# A minibinder against the strands of a Tulasnella DRBM protein

A phenylalanine stands out among the valines and threonines on the strands of our target, a DRBM domain-containing protein from Tulasnella sp. JGI-2019a. The binder is a helical protein of 94 residues. Every complex here is a model, and every binding outcome is a prediction drawn from it, not a measurement.

Target sequence: MSQDLIKRYAVTLNNHKQKGRVDFTTVQVPDGLRHKESWTVTIKFTYARNADNEEVAPFFEVGHGATKGKALTAASFLALRTLGYIPPNTHEPESEGEIS

Starting binder: MINLKEMRRRRGGRPLTREDRETIERDAALLMRAAIKIIREGPPSVSLEEKVRTVLRMMDEIMEAEGLDPEEARVFRRFFERKLRRFLRRLRRR

In silico complex, binder last:
Amino acid sequence: MSQDLIKRYAVTLNNHKQKGRVDFTTVQVPDGLRHKESWTVTIKFTYARNADNEEVAPFFEVGHGATKGKALTAASFLALRTLGYIPPNTHEPESEGEIS
Amino acid sequence: MINLKEMRRRRGGRPLTREDRETIERDAALLMRAAIKIIREGPPSVSLEEKVRTVLRMMDEIMEAEGLDPEEARVFRRFFERKLRRFLRRLRRR
Repeated sequence: MSQDLIKRYAVTLNNHKQKGRVDFTTVQVPDGLRHKESWTVTIKFTYARNADNEEVAPFFEVGHGATKGKALTAASFLALRTLGYIPPNTHEPESEGEIS
Repeated sequence: MINLKEMRRRRGGRPLTREDRETIERDAALLMRAAIKIIREGPPSVSLEEKVRTVLRMMDEIMEAEGLDPEEARVFRRFFERKLRRFLRRLRRR
């Protein structure tokens, strides 16, 4: 279940890019100790239309996670919520709570 | 107002104008918002020093991903680092 959810937000954002609704660049940097993998993913939106089809100002979104995929999913979720493609009260994926 | 990608396309390698510098600096300011998020909201197990290192690495990766030439990169880095130093000074006063 959490693996499918993780893939869903990043895939959804990429689908919007393929449809021309957003354009973005993604960078990934390690941010943890050598024995404990941790990642920061930053997405730069150079072009975006929100769910009301209104162009928005360029912005950045940041996600953190134990893997690159989890960090990307966190950043993708926040961007989709900001753009209105996800309801504003939707809970953020539990990347750090996944194990419990 | 044009974005960095459009500015770079129109510039085509000519020397930076004042307007070009302003466009670069706006992008650096946007990235500074992401940097603040990383420092404030990043994992609590990561020290401030490590978070700052992550932020500077992010800046380098963004500049490379955008394909900035050396002149553009110097403007971006100078502005971003100035803002970062200002933020860190305010953070330490708390």

Each variant is built on the reference, the best design so far, and compared with it.

## Helices 2 and 3 across the strands

In helix 3, A65G changes an alanine that grazes target Thr25 and Val27, and E66Q changes a glutamate salt-bridged to target Lys44. Where does this variant stand in predicted binding? Far behind the reference, with no reliable placement on the target. Glycine may loosen the helix and glutamine cannot form the salt bridge, but their effects are not separated.

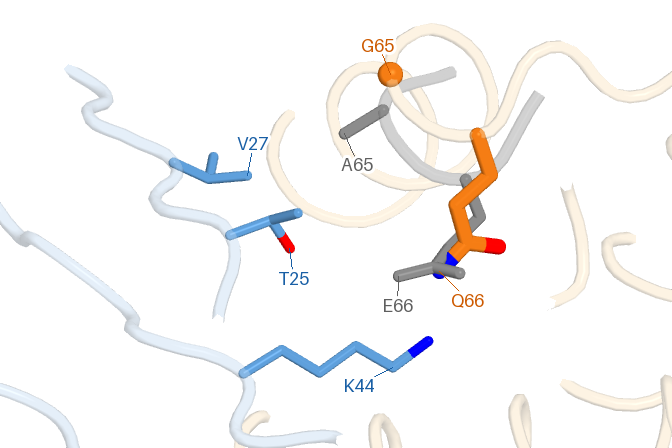
A65G and E66Q near target Thr25, Val27 and Lys44, with old side chains gray, new ones orange and target residues blue. Each close-up shows one of several predicted models, with close polar atoms joined by dashes; some don't hold up in repeat predictions, and the text doesn't count them.

N3L alters a loop residue that brushes target Thr46, while A34F alters a helix 2 alanine resting on target Phe60. Would the models prefer this variant? No, they strongly favor the reference and find no convincing complex. A ring probably cannot fit in the alanine's space, though the paired edit leaves this uncertain.

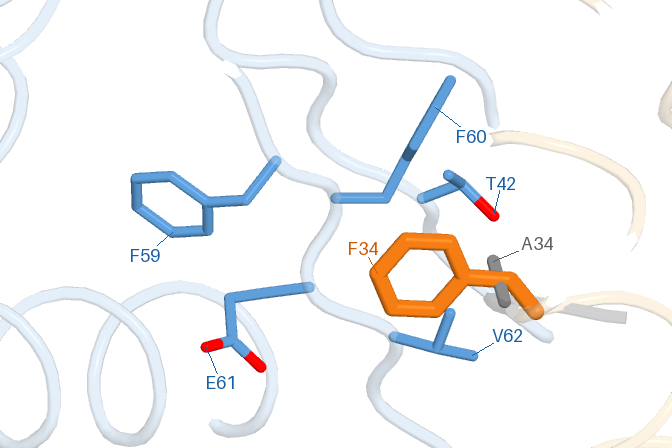
A34F with target Thr42, Phe60 and Val62.

The binder's Glu61, in helix 3, lies against target Val27 and Val29. If we introduce E61D, should we expect improvement? No, expect a decline. Aspartate keeps only Val27, and binder Arg57 stops packing on target Pro30. The shorter side chain likely holds its charge closer to a nonpolar surface while offering less carbon to cover it.

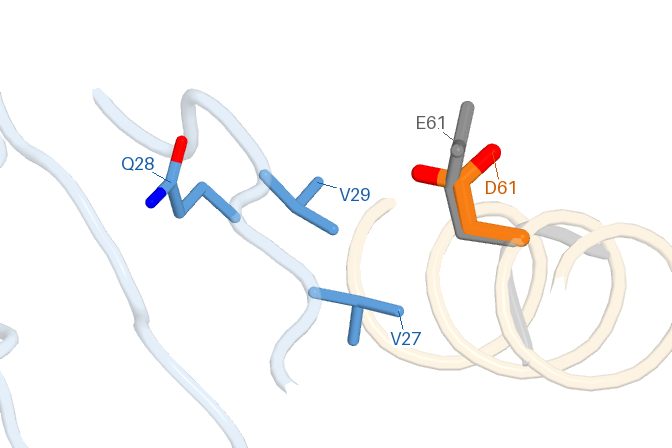
E61D with target Val27, Gln28 and Val29.

A34L replaces the alanine on target Phe60, and T54N replaces a helix 3 threonine touching target Asp31. Would the modeled complex be more or less stable? Much less stable, and no dependable arrangement emerges. Crowding at Phe60 is again plausible, but the asparagine may contribute.

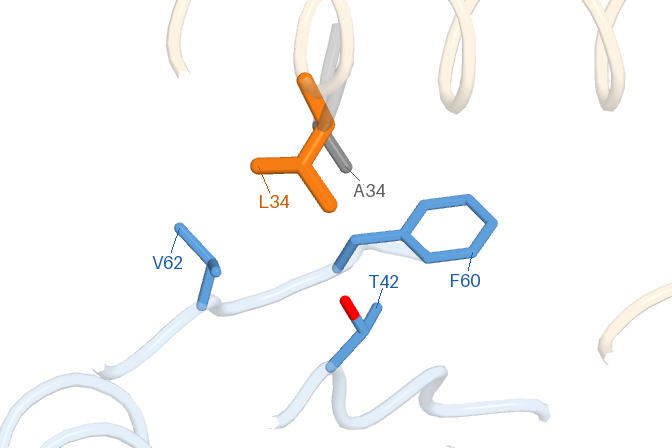
A34L with target Thr42, Phe60 and Val62.

In helix 3, M58H replaces a methionine on target Thr42, and I62E an isoleucine on target Val27 and Phe60. How does predicted affinity change? It holds steady, so the reference stays. Histidine hydrogen-bonds to Thr42 and reaches target Val27, Val29 and Thr40, while the glutamate pairs with target Lys44. These polar gains may offset the loss of the isoleucine's packing.

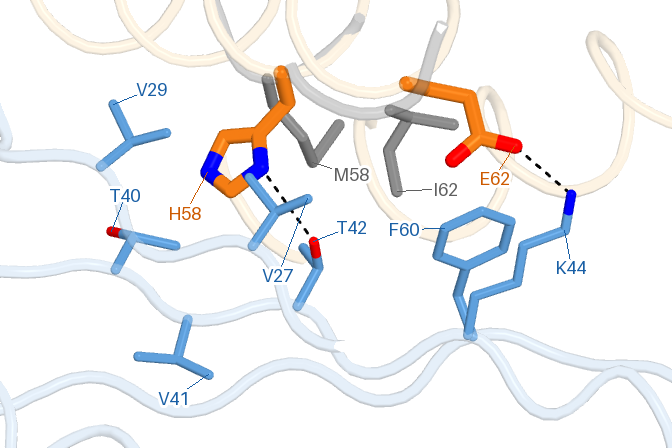
M58H and I62E with target Val27, Val29, Thr40, Thr42, Lys44 and Phe60.

In helix 2, A34K changes the alanine on target Phe60, and K37R changes a lysine salt-bridged to target Glu61. Where does this variant rank in predicted binding? Far behind the reference, without a trustworthy binding mode. Arginine retains the charge, so the likelier cause is a long, charged lysine forced against the ring.

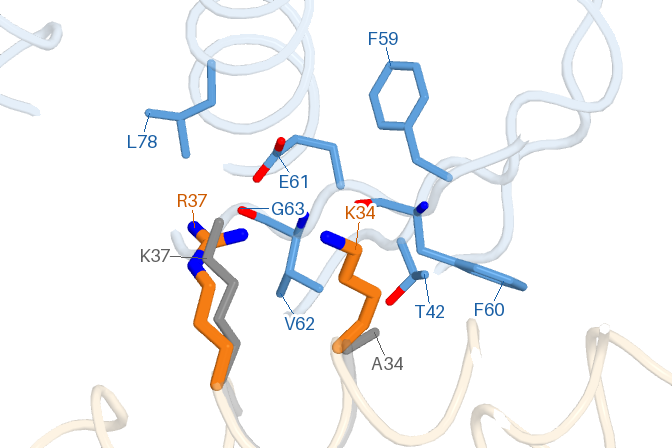
A34K and K37R, laid onto the earlier design's pose, with target Thr42, Phe60, Glu61 and Val62.

## The binder's N-terminus and the valine patches

L4Q replaces a helix 1 leucine that only skims target Lys44. Would this variant be preferred for engaging the target? No, neither is predicted to bind better. Glutamine makes no lasting contact, and the salt bridge from binder Lys5 to target Asp23 disappears. This end of the binder seems to contribute little.

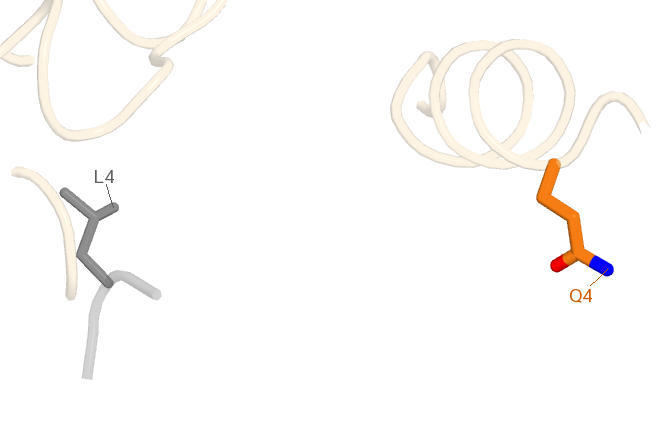
L4Q, with the old binder laid onto the new pose and no target residue near enough to draw.

N3L, at the light contact with target Thr46, now comes with I38L, at a helix 2 isoleucine packed on target Thr40 and Val62. Should we expect improvement? No, expect a decline. Binder Leu3 only brushes target Thr46 and Pro58, and Leu38 keeps Thr40 but loses Val62. Isoleucine's branching may fit better here, although neither edit is tested alone.

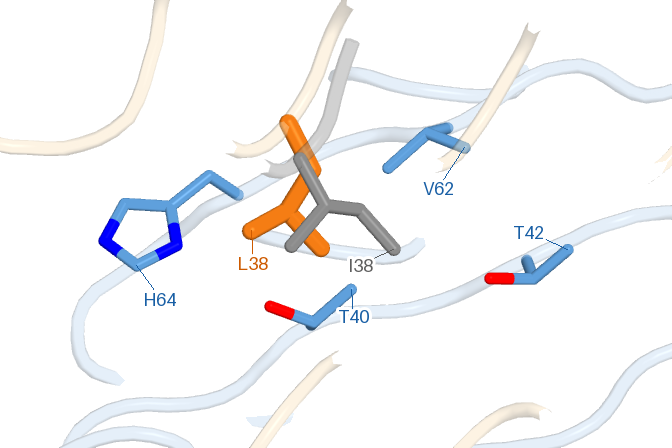
I38L with target Thr40, Thr42, Val62 and His64.

E61L returns to the binder glutamate over target Val27 and Val29. Would the modeled complex be more or less stable? More stable, and this becomes the reference. Leucine packs on Val27 and binder Thr54 gains Val29, though binder Arg57 loses its hold on target Pro30. Aspartate also touched only Val27, so the difference probably lies in chemistry: a hydrocarbon suits this valine better than an acid.

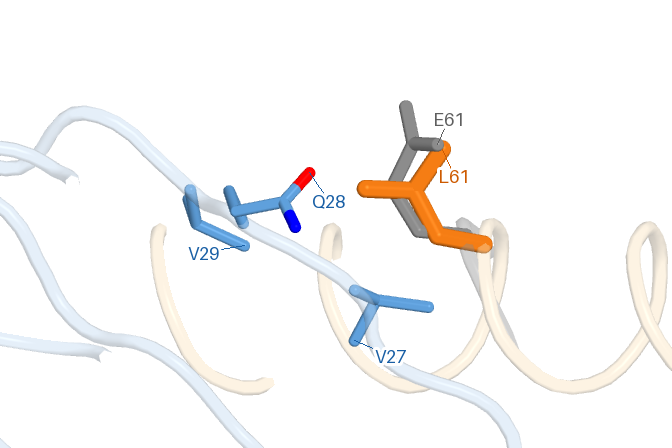
E61L with target Val27, Gln28 and Val29.

## The loops and the strand surface between them

L30A trims a helix 2 leucine lying on target Pro58 and Phe60, while S47Q changes a loop serine with no regular target contact. What happens to predicted affinity? It falls. Alanine keeps Phe60 but not Pro58, binder Pro43 leaves target His64, and the glutamine finds no partner. Reduced nonpolar coverage is the likeliest explanation.

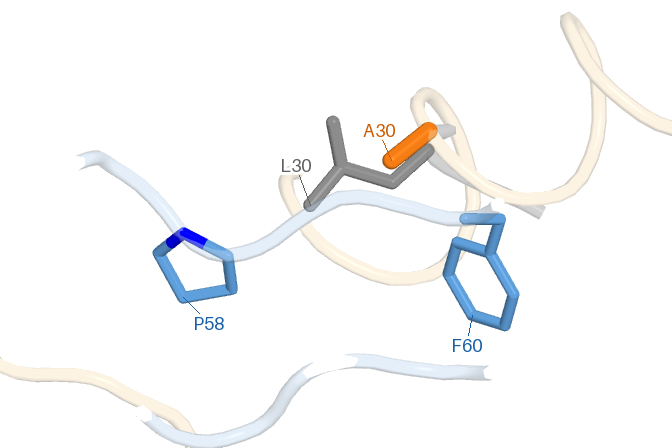
L30A with target Pro58 and Phe60.

K51R and R53M change helix 3 residues that have no consistent contact with the target. Where does this variant stand in predicted binding? Ahead of the reference, and both edits carry forward. Binder Met53 settles on target Gly32 and Leu33, while Arg51 remains unengaged. Binder Val46 takes over from Thr54 in packing on target Asp31, and binder Glu50 meets target Gly32 and salt-bridges to Lys36. Methionine plausibly gives this loop a nonpolar surface to rest on, but the gain belongs to the pair.

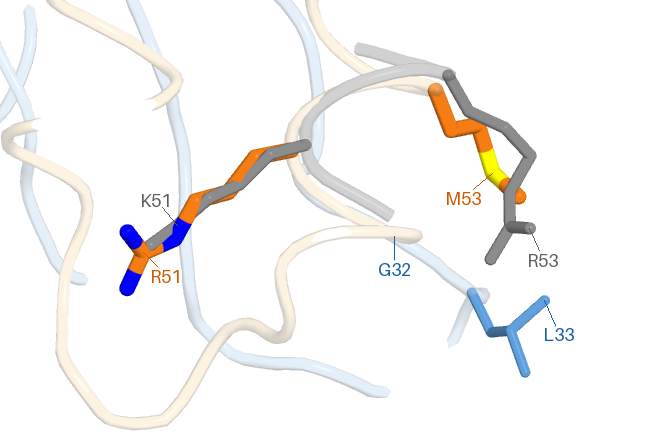
K51R and R53M with target Gly32 and Leu33.

R57Q replaces a helix 3 arginine that now packs on target Val29 and hydrogen-bonds to the backbone of Pro30 and Gly32. With it, E66V replaces the partner of target Lys44. Would the models prefer this variant? No, the reference is far better, and the variant cannot be placed with confidence. Glutamine's shorter reach, valine's lack of charge, or both may be responsible.

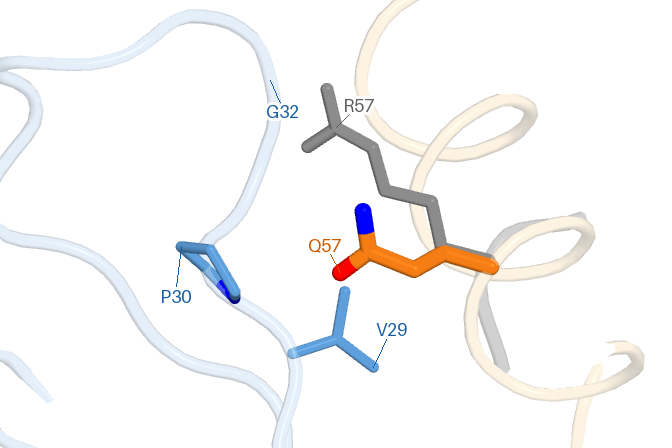
R57Q, laid onto the earlier design's pose, with target Val29, Pro30 and Gly32.

K37R now comes alone, at the lysine paired with target Glu61. Should we expect improvement? No, expect no meaningful change, and lysine stays. Arginine keeps the salt bridge, so either positive side chain seems to serve. This points to A34K as the cause of the earlier decline, although the reference has since changed.

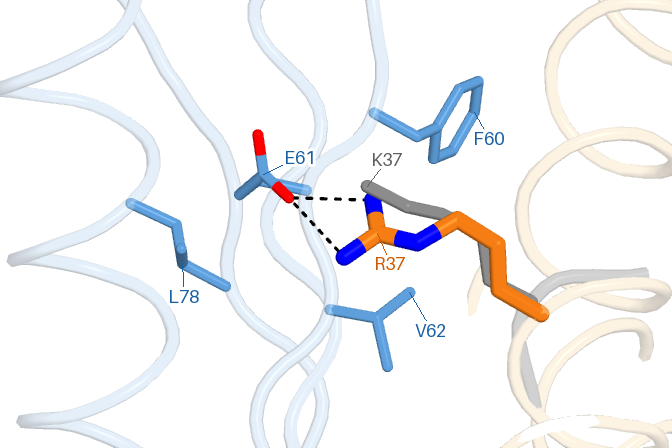
K37R with target Phe60, Glu61, Val62 and Leu78.

D27P replaces a helix 2 aspartate salt-bridged to target Lys44. T54S alters a threonine that now packs on target Val29 and Thr40 and hydrogen-bonds to Asp31. Would the modeled complex be more or less stable? Far less stable, with no credible docking. Proline removes the charge and probably disrupts the helix, while serine lacks threonine's methyl group, so either could matter.

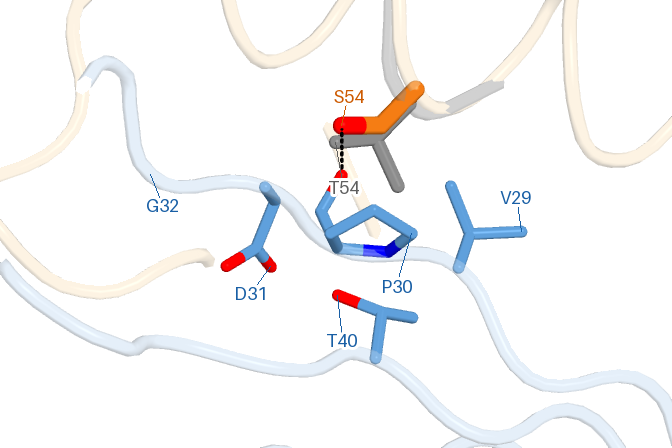
T54S with target Val29, Pro30, Asp31, Gly32 and Thr40.

V46L enlarges a loop valine touching target Asp31, and M58T shortens the methionine on target Thr42. How does predicted affinity respond? It rises, and the reference takes both edits. Each new residue keeps the same partner. Binder Thr54 gains a hydrogen bond to the backbone of target Gly32 as Arg57 loses its own and packs on target Leu33, and the salt bridge to target Lys36 goes. The loop may sit more snugly, but the contacts do not clearly explain the gain.

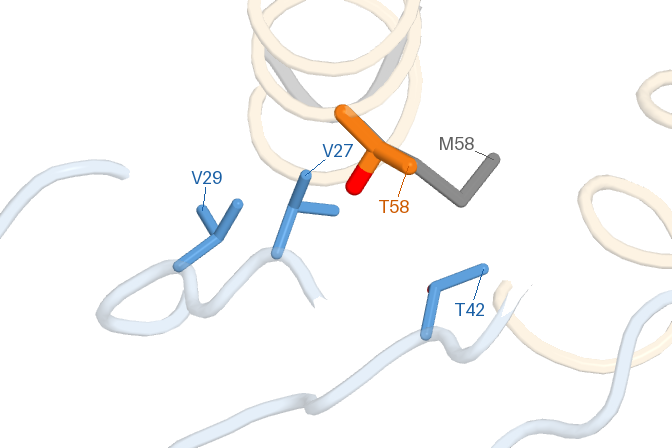
M58T with target Val27, Val29 and Thr42.

N3T changes the loop asparagine that brushes target Thr46. Where does this variant stand in predicted binding? Level with the reference, so asparagine stays. Threonine makes the same faint contact, suggesting a peripheral position.

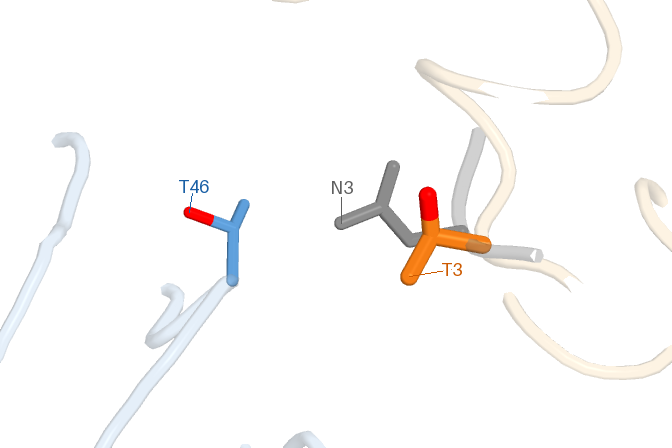
N3T with target Thr46.

## The whole interface

The best design carries V46L, K51R, R53M, E61L and M58T. It is predicted to bind far better than the start, with a confidently modeled interface.

Final binder: MINLKEMRRRRGGRPLTREDRETIERDAALLMRAAIKIIREGPPSLSLEERVMTVLRTMDLIMEAEGLDPEEARVFRRFFERKLRRFLRRLRRR

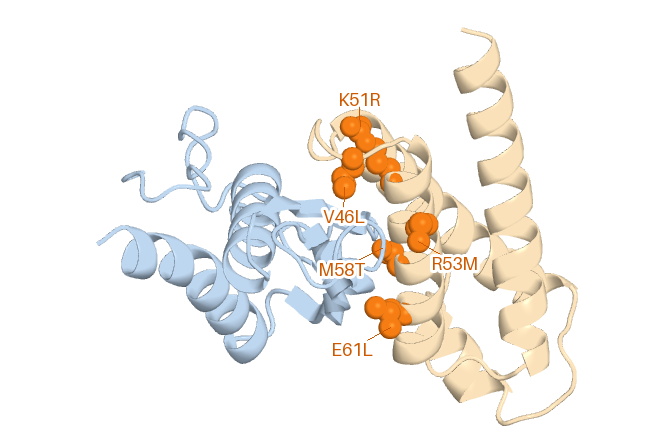
The final complex, with the target pale blue, the binder pale orange and side chains that differ from the start as orange spheres.

The predictions favor a nonpolar center. Binder Leu30, Leu31, Ala34 and Ile62 surround target Phe60, Ile38 covers target Thr40 and Val62, and Leu61 covers target Val27. Binder position 61 gives the clearest lesson, with leucine ahead of glutamate and aspartate behind it. Position 34 appears to need a small residue, since every larger one fares badly, though always alongside another edit.

At the target loop from Asp31 to Leu33, the favored design offers nonpolar Leu46 and Met53, the long Arg57, and Thr54 for both packing and hydrogen bonds. Nearby, its compact Thr58 meets target Thr42. At the edges, the models favor complementary charges: binder Asp27 and Glu66 for target Lys44, and lysine or arginine at binder position 37 for target Glu61.

The predictions argue against bulk at binder position 34 and a short acid at 61. More tentatively, they disfavor trimming Leu30, replacing Ile38, Thr54 or Arg57, removing the acids that face target Lys44, and putting glycine or proline in the contacting helices.